Substitutions in a minibinder against sirohydrochlorin cobaltochelatase

The starting design was a 63-residue, three-helix minibinder, modelled with its first helix lying along sirohydrochlorin cobaltochelatase from Brachymonas denitrificans and the other two helices flanking it.

Target: MTEMDGALLVAHGSRDPAWSQPFEAVAQLLKAGRPGLAVELGFVEIQEPKCLAAGDALARQGCRHVLVIPMFLGAGHHVRVDMAKLLEQLSANWRGVEWRLAPAIGEMPAFHQAVAGVLNEALRTRLDV

Starting design: SSSLTIEEMIAGALLIAEEKATNPDMDREFAARLLRRFIREAKKQGNEELAEVFEKLLKAVEQ

Structure prediction before any mutation:
Amino acid sequence: MTEMDGALLVAHGSRDPAWSQPFEAVAQLLKAGRPGLAVELGFVEIQEPKCLAAGDALARQGCRHVLVIPMFLGAGHHVRVDMAKLLEQLSANWRGVEWRLAPAIGEMPAFHQAVAGVLNEALRTRLDV
Amino acid sequence: SSSLTIEEMIAGALLIAEEKATNPDMDREFAARLLRRFIREAKKQGNEELAEVFEKLLKAVEQ
């Protein structure tokens, strides 16, 4: 019965903010497609806001059910440990909020299909450039 | 002939950005070629805001 009312996108971060533009675009598309959904982008390192601060912002906006989405291609051991620590910290800070961890985007079949579409286009047209 | 969806172009841009974060030896030439294709397609679709996203990323890739 409970629907997600918040989304926390987690990305690595970079010194050049141009590298975060695709993640910002995803956040804007989510907001546009689901006007009642709160969306925040948080960074593991380098950039602000960090993941905890972005999660705090969602909780302060009144979110009760937040999906945490790692915007990573792979979910190796270090990523899994880091995400578990993040969820533990968020849950400790906000006992009234349910934080649910999604698979990393690289593990999602819909992402695989989109990437394959891009690669098929690249394969078809690479000699024509 | 060919058209890329917004979802496909963004997925490609996410791939590029994530590889930058995890692979210091990423293939910047391939990334740049792909982003130029995305810029052309976004403009063809009249999506100037999305084209600007890809243009900014392209500048970073080419540095």
């Amino acid at each position: 019965m409970t629907e997600m009312d918040g989304a926390l996108l987690v990305a690595h971060g970079s010194r050049d903010p141009a590298w975060s533009q695709p993640f910002e675009a995803v956040a804007q598309l989510l907001k546009a497609g689901r006007p009642g959904l709160a969306v925040e982008l948080g960074f593991v390192e380098i950039q602000e806001p960090k993941c905890l601060a972005a999660g705090d912002a969602l909780a302060r906006q009144g979110c009760r059910h937040v999906l945490v989405i790692p915007m990573f291609l792979g979910a190796g051991h270090h990523v899994r440990v880091d995400m578990a620590k993040l969820l533990e910290q968020l849950s400790a800070n906000w006992r009234g909020v349910e934080w649910r961890l999604a698979p990393a985007i690289g593990e999602m079949p819909a992402f695989h299909q989109a990437v394959a579409g891009v690669l098929n286009e690249a394969l078809r047209t690479r000699l024509d450039v | 002939s060919s058209s890329l969806t917004i979802e496909e172009m963004i997925a490609g841009a996410l791939l590029i950005a994530e590889e930058k974060a995890t692979n210091p030896d990423m293939d910047r030439e391939f990334a740049a070629r792909l982003l130029r294709r995305f810029i052309r397609e976004a403009k063809k679709q009249g999506n100037e805001e999305l084209a600007e996203v890809f243009e900014k990323l392209l500048k970073a890739v080419e540095q």

On helix 1, binder L14 sat in a hydrophobic patch of target P22, F23, V26, M71 and F111, while binder E18 hydrogen-bonded to target H12. Helix 2 met target V118 and E121, and helix 3 covered target W19. All structures here were computed, and every verdict on binding came from prediction, not measurement. Each design was built from, and compared with, the best so far, called the incumbent.

The first design, I10L in helix 1, was a better predicted binder and became the incumbent. Both side chains rested against target L29, and the hydrogen bond from binder E18 to target H12 disappeared. Leucine's branching may suit the spot, but the contacts did not explain the gain.

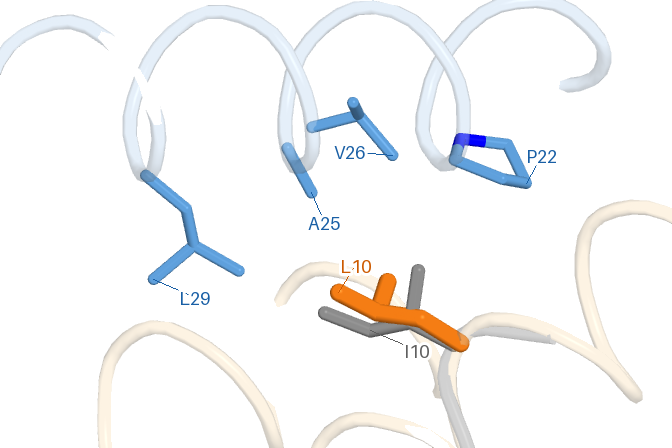
I10L beside target P22, A25, V26 and L29, with the old side chain gray, the new one orange and target residues blue. Here and below, any dashes link polar atoms that lie close in one sampled model; the text goes by what most predictions agree on, which may be fewer bonds.

E8H with L14M gave a much poorer predicted binder. Histidine kept glutamate's contacts with target A114 and G117 and added V118. Methionine still reached target F23, V26 and F111 but lost P22 and M71. A flexible, unbranched chain may fit that patch less well, although either substitution could have been responsible.

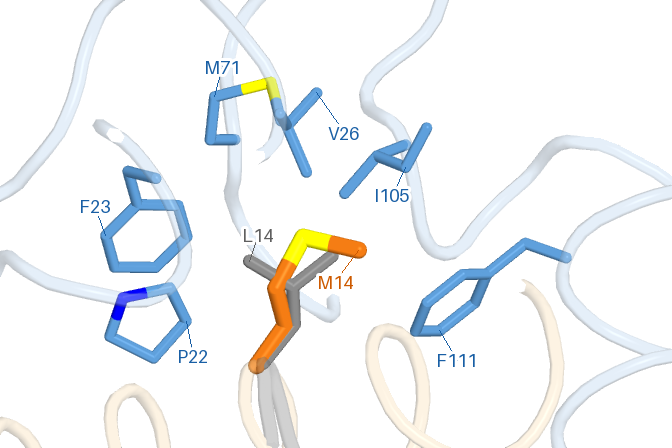
L14M among target P22, F23, V26, M71 and F111.

I6V and F30W left predicted binding about level, so the incumbent stayed. Valine, like isoleucine, only grazed target L29. Tryptophan brushed target A122 as phenylalanine had, and also L119. Both positions were peripheral, which probably explains the tolerance.

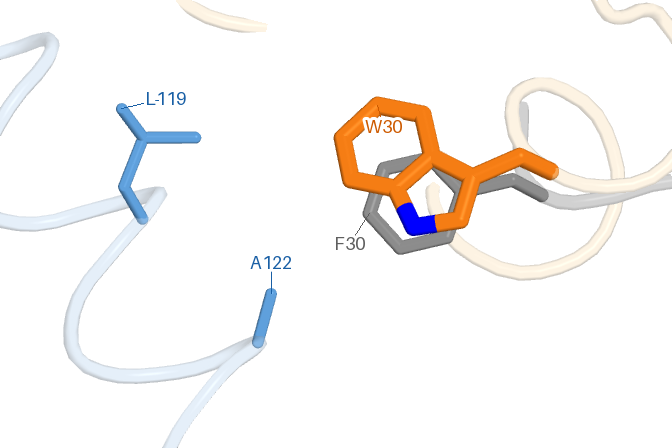
F30W near target L119 and A122.

Next came L10W with R33Y, a far poorer predicted binder that could not be placed reliably on the target. Binder L10 had touched target L29, whereas R33 had no consistent partner. An indole may be too bulky against that target helix, but the tyrosine was not tested separately.

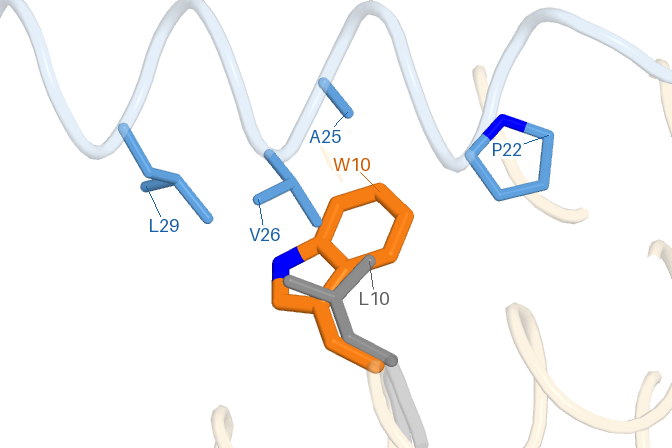
L10W with target P22, A25, V26 and L29.

With V53S and A60Y in helix 3, the design was a poorer predicted binder. Serine largely gave up valine's contact with target Q21 and A25. Tyrosine extended beyond target W19 to D16 and A18. Helix 1 also changed its contacts: binder A17 gained a backbone hydrogen bond to target W19, but binder L14 lost target V26 and F111. Reach at the edge may have cost packing in the middle.

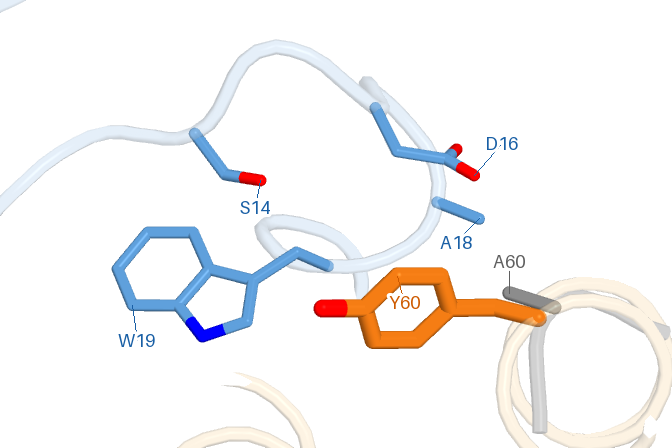
A60Y beside target S14, D16, A18 and W19.

Combining A11Y and A13L produced a much poorer predicted binder, with no trustworthy placement. Binder A11 had sat against target F111 and A114, and A13 against target P22. Alanine lets a helix approach closely, so one or both larger side chains plausibly ran out of room.

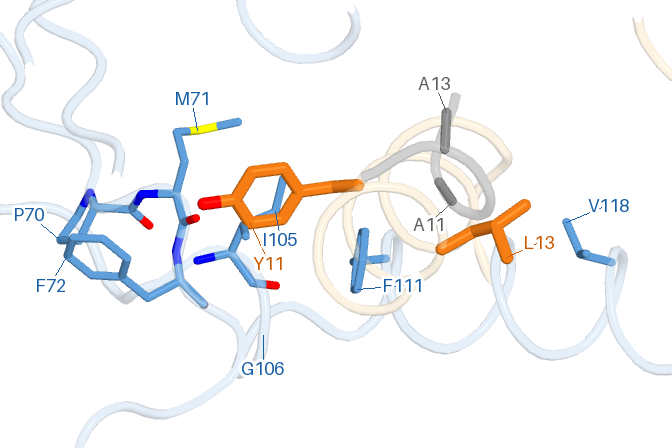
A11Y and A13L laid onto the earlier design's pose, with target residues including M71, F72, F111 and V118.

A17L plus L57I also made a far poorer predicted binder, and its position was again uncertain. Binder A17 had faced target F23, while L57 had contacted target W19 and P22. Leucine may have crowded the first site, or isoleucine's branch near the backbone may have suited the second badly.

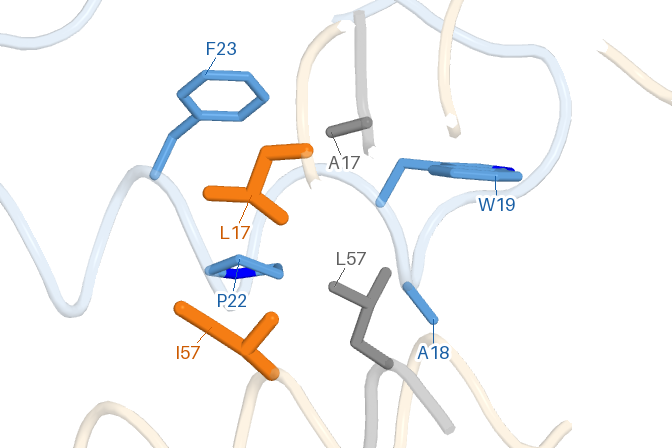
A17L and L57I with target A18, W19, P22 and F23.

E8Q alone gave a better predicted binder and took over as incumbent, retaining L10. Glutamine touched target A114 and G117 just as glutamate had, and binder E18 recovered its hydrogen bond to target H12. These small, uncharged neighbors offer nothing to balance a carboxylate, so a neutral amide of similar shape was probably easier to accommodate.

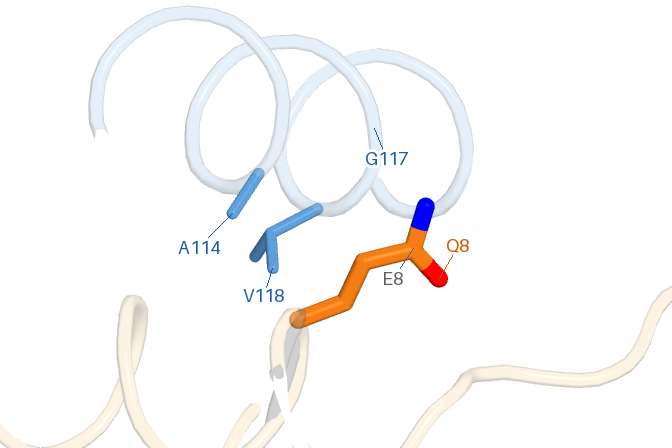
E8Q next to target A114, G117 and V118.

The design carrying K20Q and A21V was a much poorer predicted binder. Glutamine stayed against target W19 and valine against target H12, but binder M26 lost target W19, while binder Q8 gained target V118. Valine is bulkier than alanine and less comfortable in a helix, a possible cause that this pair could not establish.

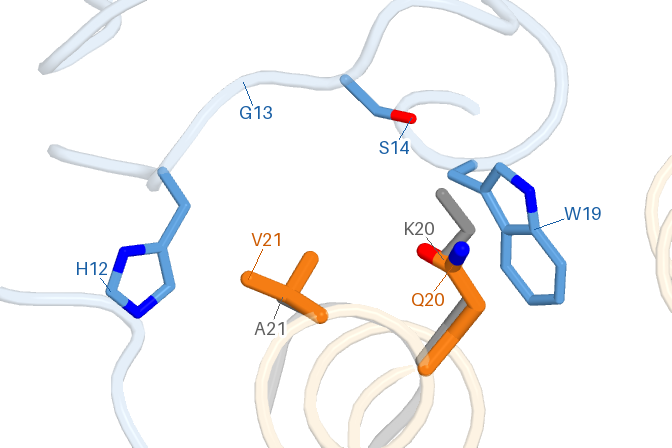
K20Q and A21V by target H12, G13, S14 and W19.

R37L in helix 2 was neither a better nor a poorer predicted binder to any clear degree, and was not adopted. Arginine's salt bridge with target E121 gave way to a glancing leucine contact, and binder T22 picked up target H12. The salt bridge apparently contributed little, as is common for ion pairs exposed to water.

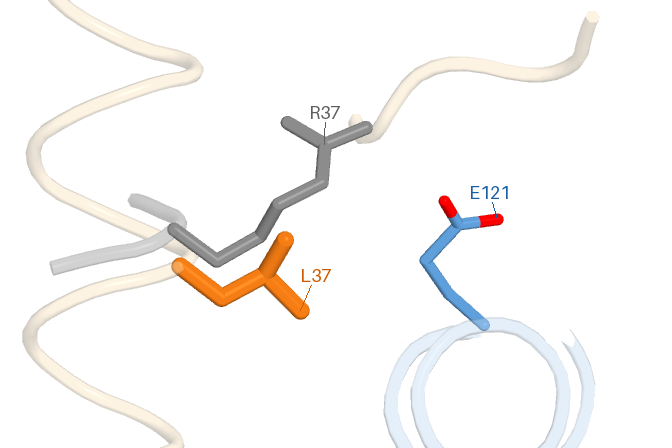
R37L opposite target E121.

L15M together with I16T yielded a far poorer predicted binder. Leucine had lain against target L73, whereas methionine only skimmed L73 and V115. Threonine made firmer contact with target W19 than isoleucine had, but binder V53 lost target A25. Looser hydrophobic packing at binder position 15 or threonine's weak helix preference could have been the cost.

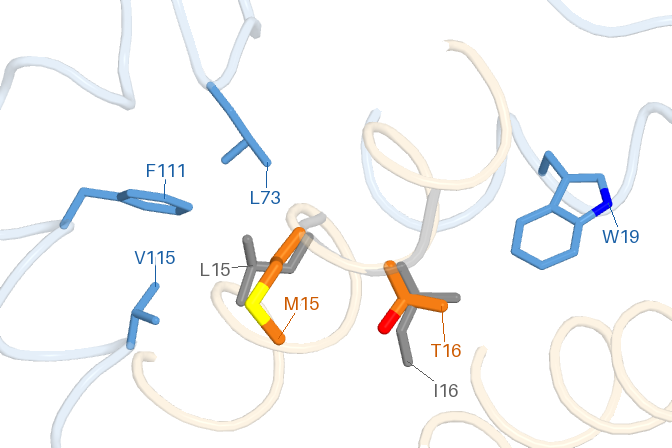
L15M and I16T with target W19, L73, F111 and V115.

Pairing L14I with R37L gave a better predicted binder, and both entered the incumbent. Isoleucine kept target F23 and F111 while dropping P22, V26 and M71. Binder L37 traded the salt bridge for contact with target E121 and L127. Elsewhere, binder L4 reached target V118, binder L10 reached target A25, and binder E18 gained a hydrogen bond to the backbone of target L73. Since R37L alone had changed little, L14I probably drove the gain, alone or in concert with it. Despite having fewer partners, isoleucine may have let the whole helix settle better.

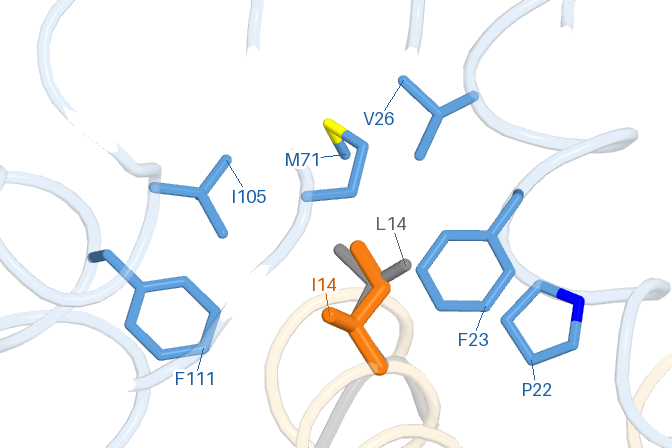
L14I among target P22, F23, V26, M71 and F111.

A much poorer predicted binder came from L15Y and A17Q. Tyrosine preserved leucine's contact with target L73. Glutamine kept alanine's partner, target F23, added W19, and hydrogen-bonded to the backbone of target H12. Those additions did not explain the decline, though burying a larger polar group can cost more than a hydrogen bond repays.

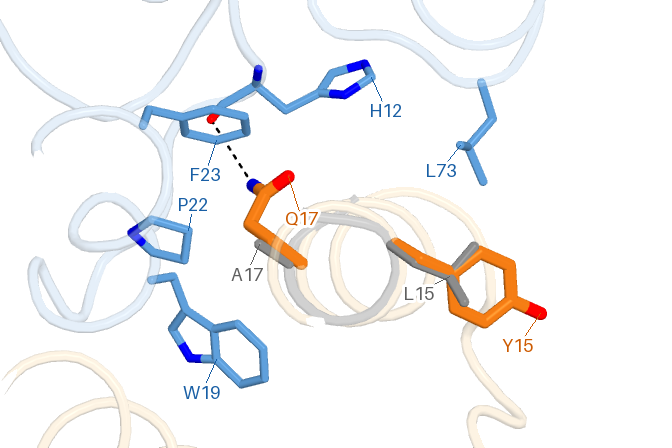
A17Q and L15Y with target H12, W19, P22, F23 and L73.

I16F with A60L proved a far poorer predicted binder. Phenylalanine pressed against target W19, which isoleucine had only brushed, and leucine added target D16 and A18 to alanine's contact with W19. Binder K56 lost target Q21. As with the earlier tyrosine, extra bulk at binder position 60 may have disturbed helix 3, though neither replacement was tried alone.

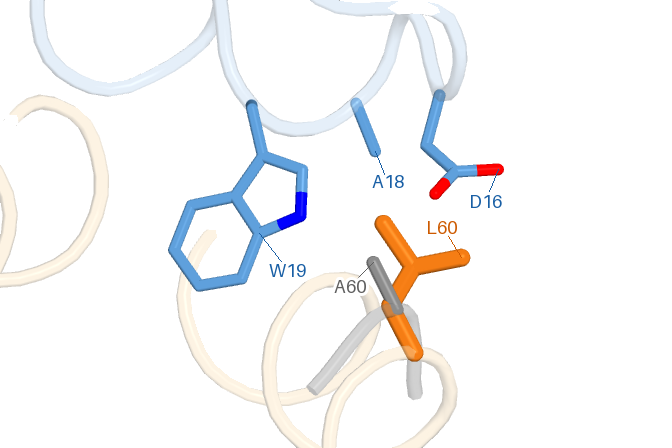
A60L beside target D16, A18 and W19.

E19Q and K20Q made a better predicted binder, which became the incumbent. Binder E19 had lacked a regular partner, but glutamine there met target L73. Binder Q20 kept lysine's contact with target W19, now joined by binder I16 and A17, and binder T22 reached target H12. Removing charges beside hydrophobic side chains may have allowed a closer fit, though the credit could not be divided. The result also cast suspicion on A21V in the earlier K20Q design.

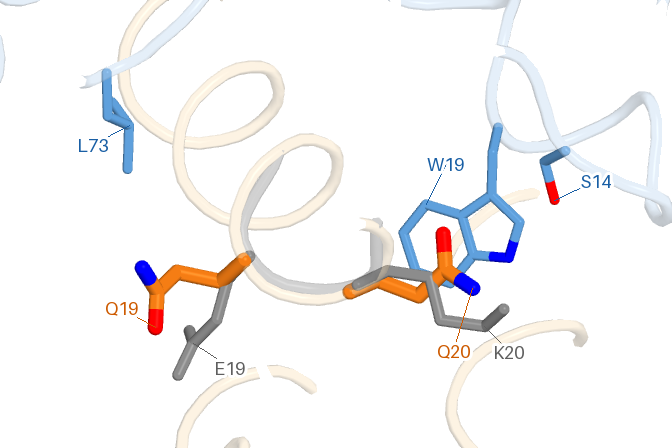
K20Q and E19Q with target S14, W19 and L73.

I14L with Q20F was a much poorer predicted binder, leaving the incumbent in place. Leucine regained target P22, V26 and M71, and phenylalanine replaced glutamine against target W19. Binder E18 lost its hydrogen bond to the backbone of target L73, the bond that had appeared with isoleucine. That supported the idea that binder position 14 sets how the helix sits, although the phenylalanine may also have hurt.

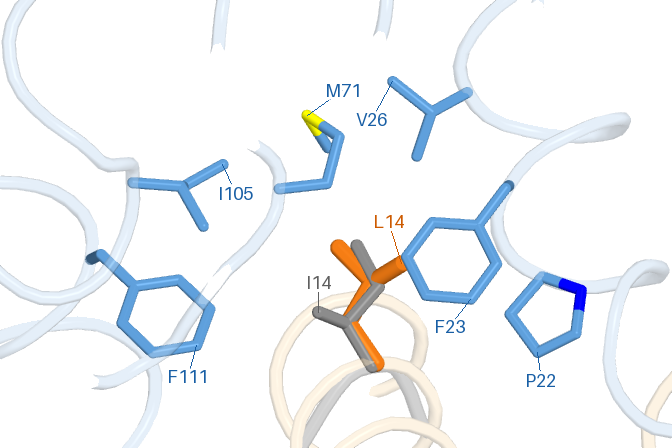
I14L among target P22, F23, V26, M71 and F111.

The best design overall carried E8Q, I10L, L14I, E19Q, K20Q and R37L. It was a far better predicted binder than the start, with a confidently modelled interface.

Final design: SSSLTIEQMLAGAILIAEQQATNPDMDREFAARLLRLFIREAKKQGNEELAEVFEKLLKAVEQ

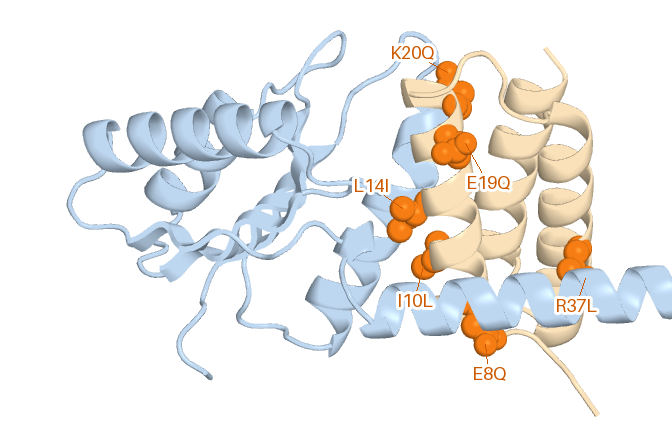
The final complex, with the target pale blue, the binder pale orange and side chains that differ from the start as orange spheres.

For this target, the predictions favored a close-fitting helix 1 with aliphatic side chains at the center: leucine at binder position 10 by target A25, isoleucine at 14 against target F23 and F111, and leucine at 15 against target L73. Binder E18 supplied the polar anchor, hydrogen-bonding to target H12 and the L73 backbone. Neutral glutamine was favored at binder position 8, and at 19 and 20 as a pair. Binder V53, L57, A60 and V61 covered the target stretch from W19 to P22, while L4 and F38 met target V118. The salt bridge from binder position 37 appeared dispensable.

The predictions argued against enlarging the binder's alanines at 11, 13, 17, 21 and 60, or placing aromatics at 10, 15, 16 and 20. All of those warnings came from paired substitutions, so each is tentative for any single position. Additional contacts often accompanied poorer predicted binders, and the gains came mostly from small changes of shape or charge.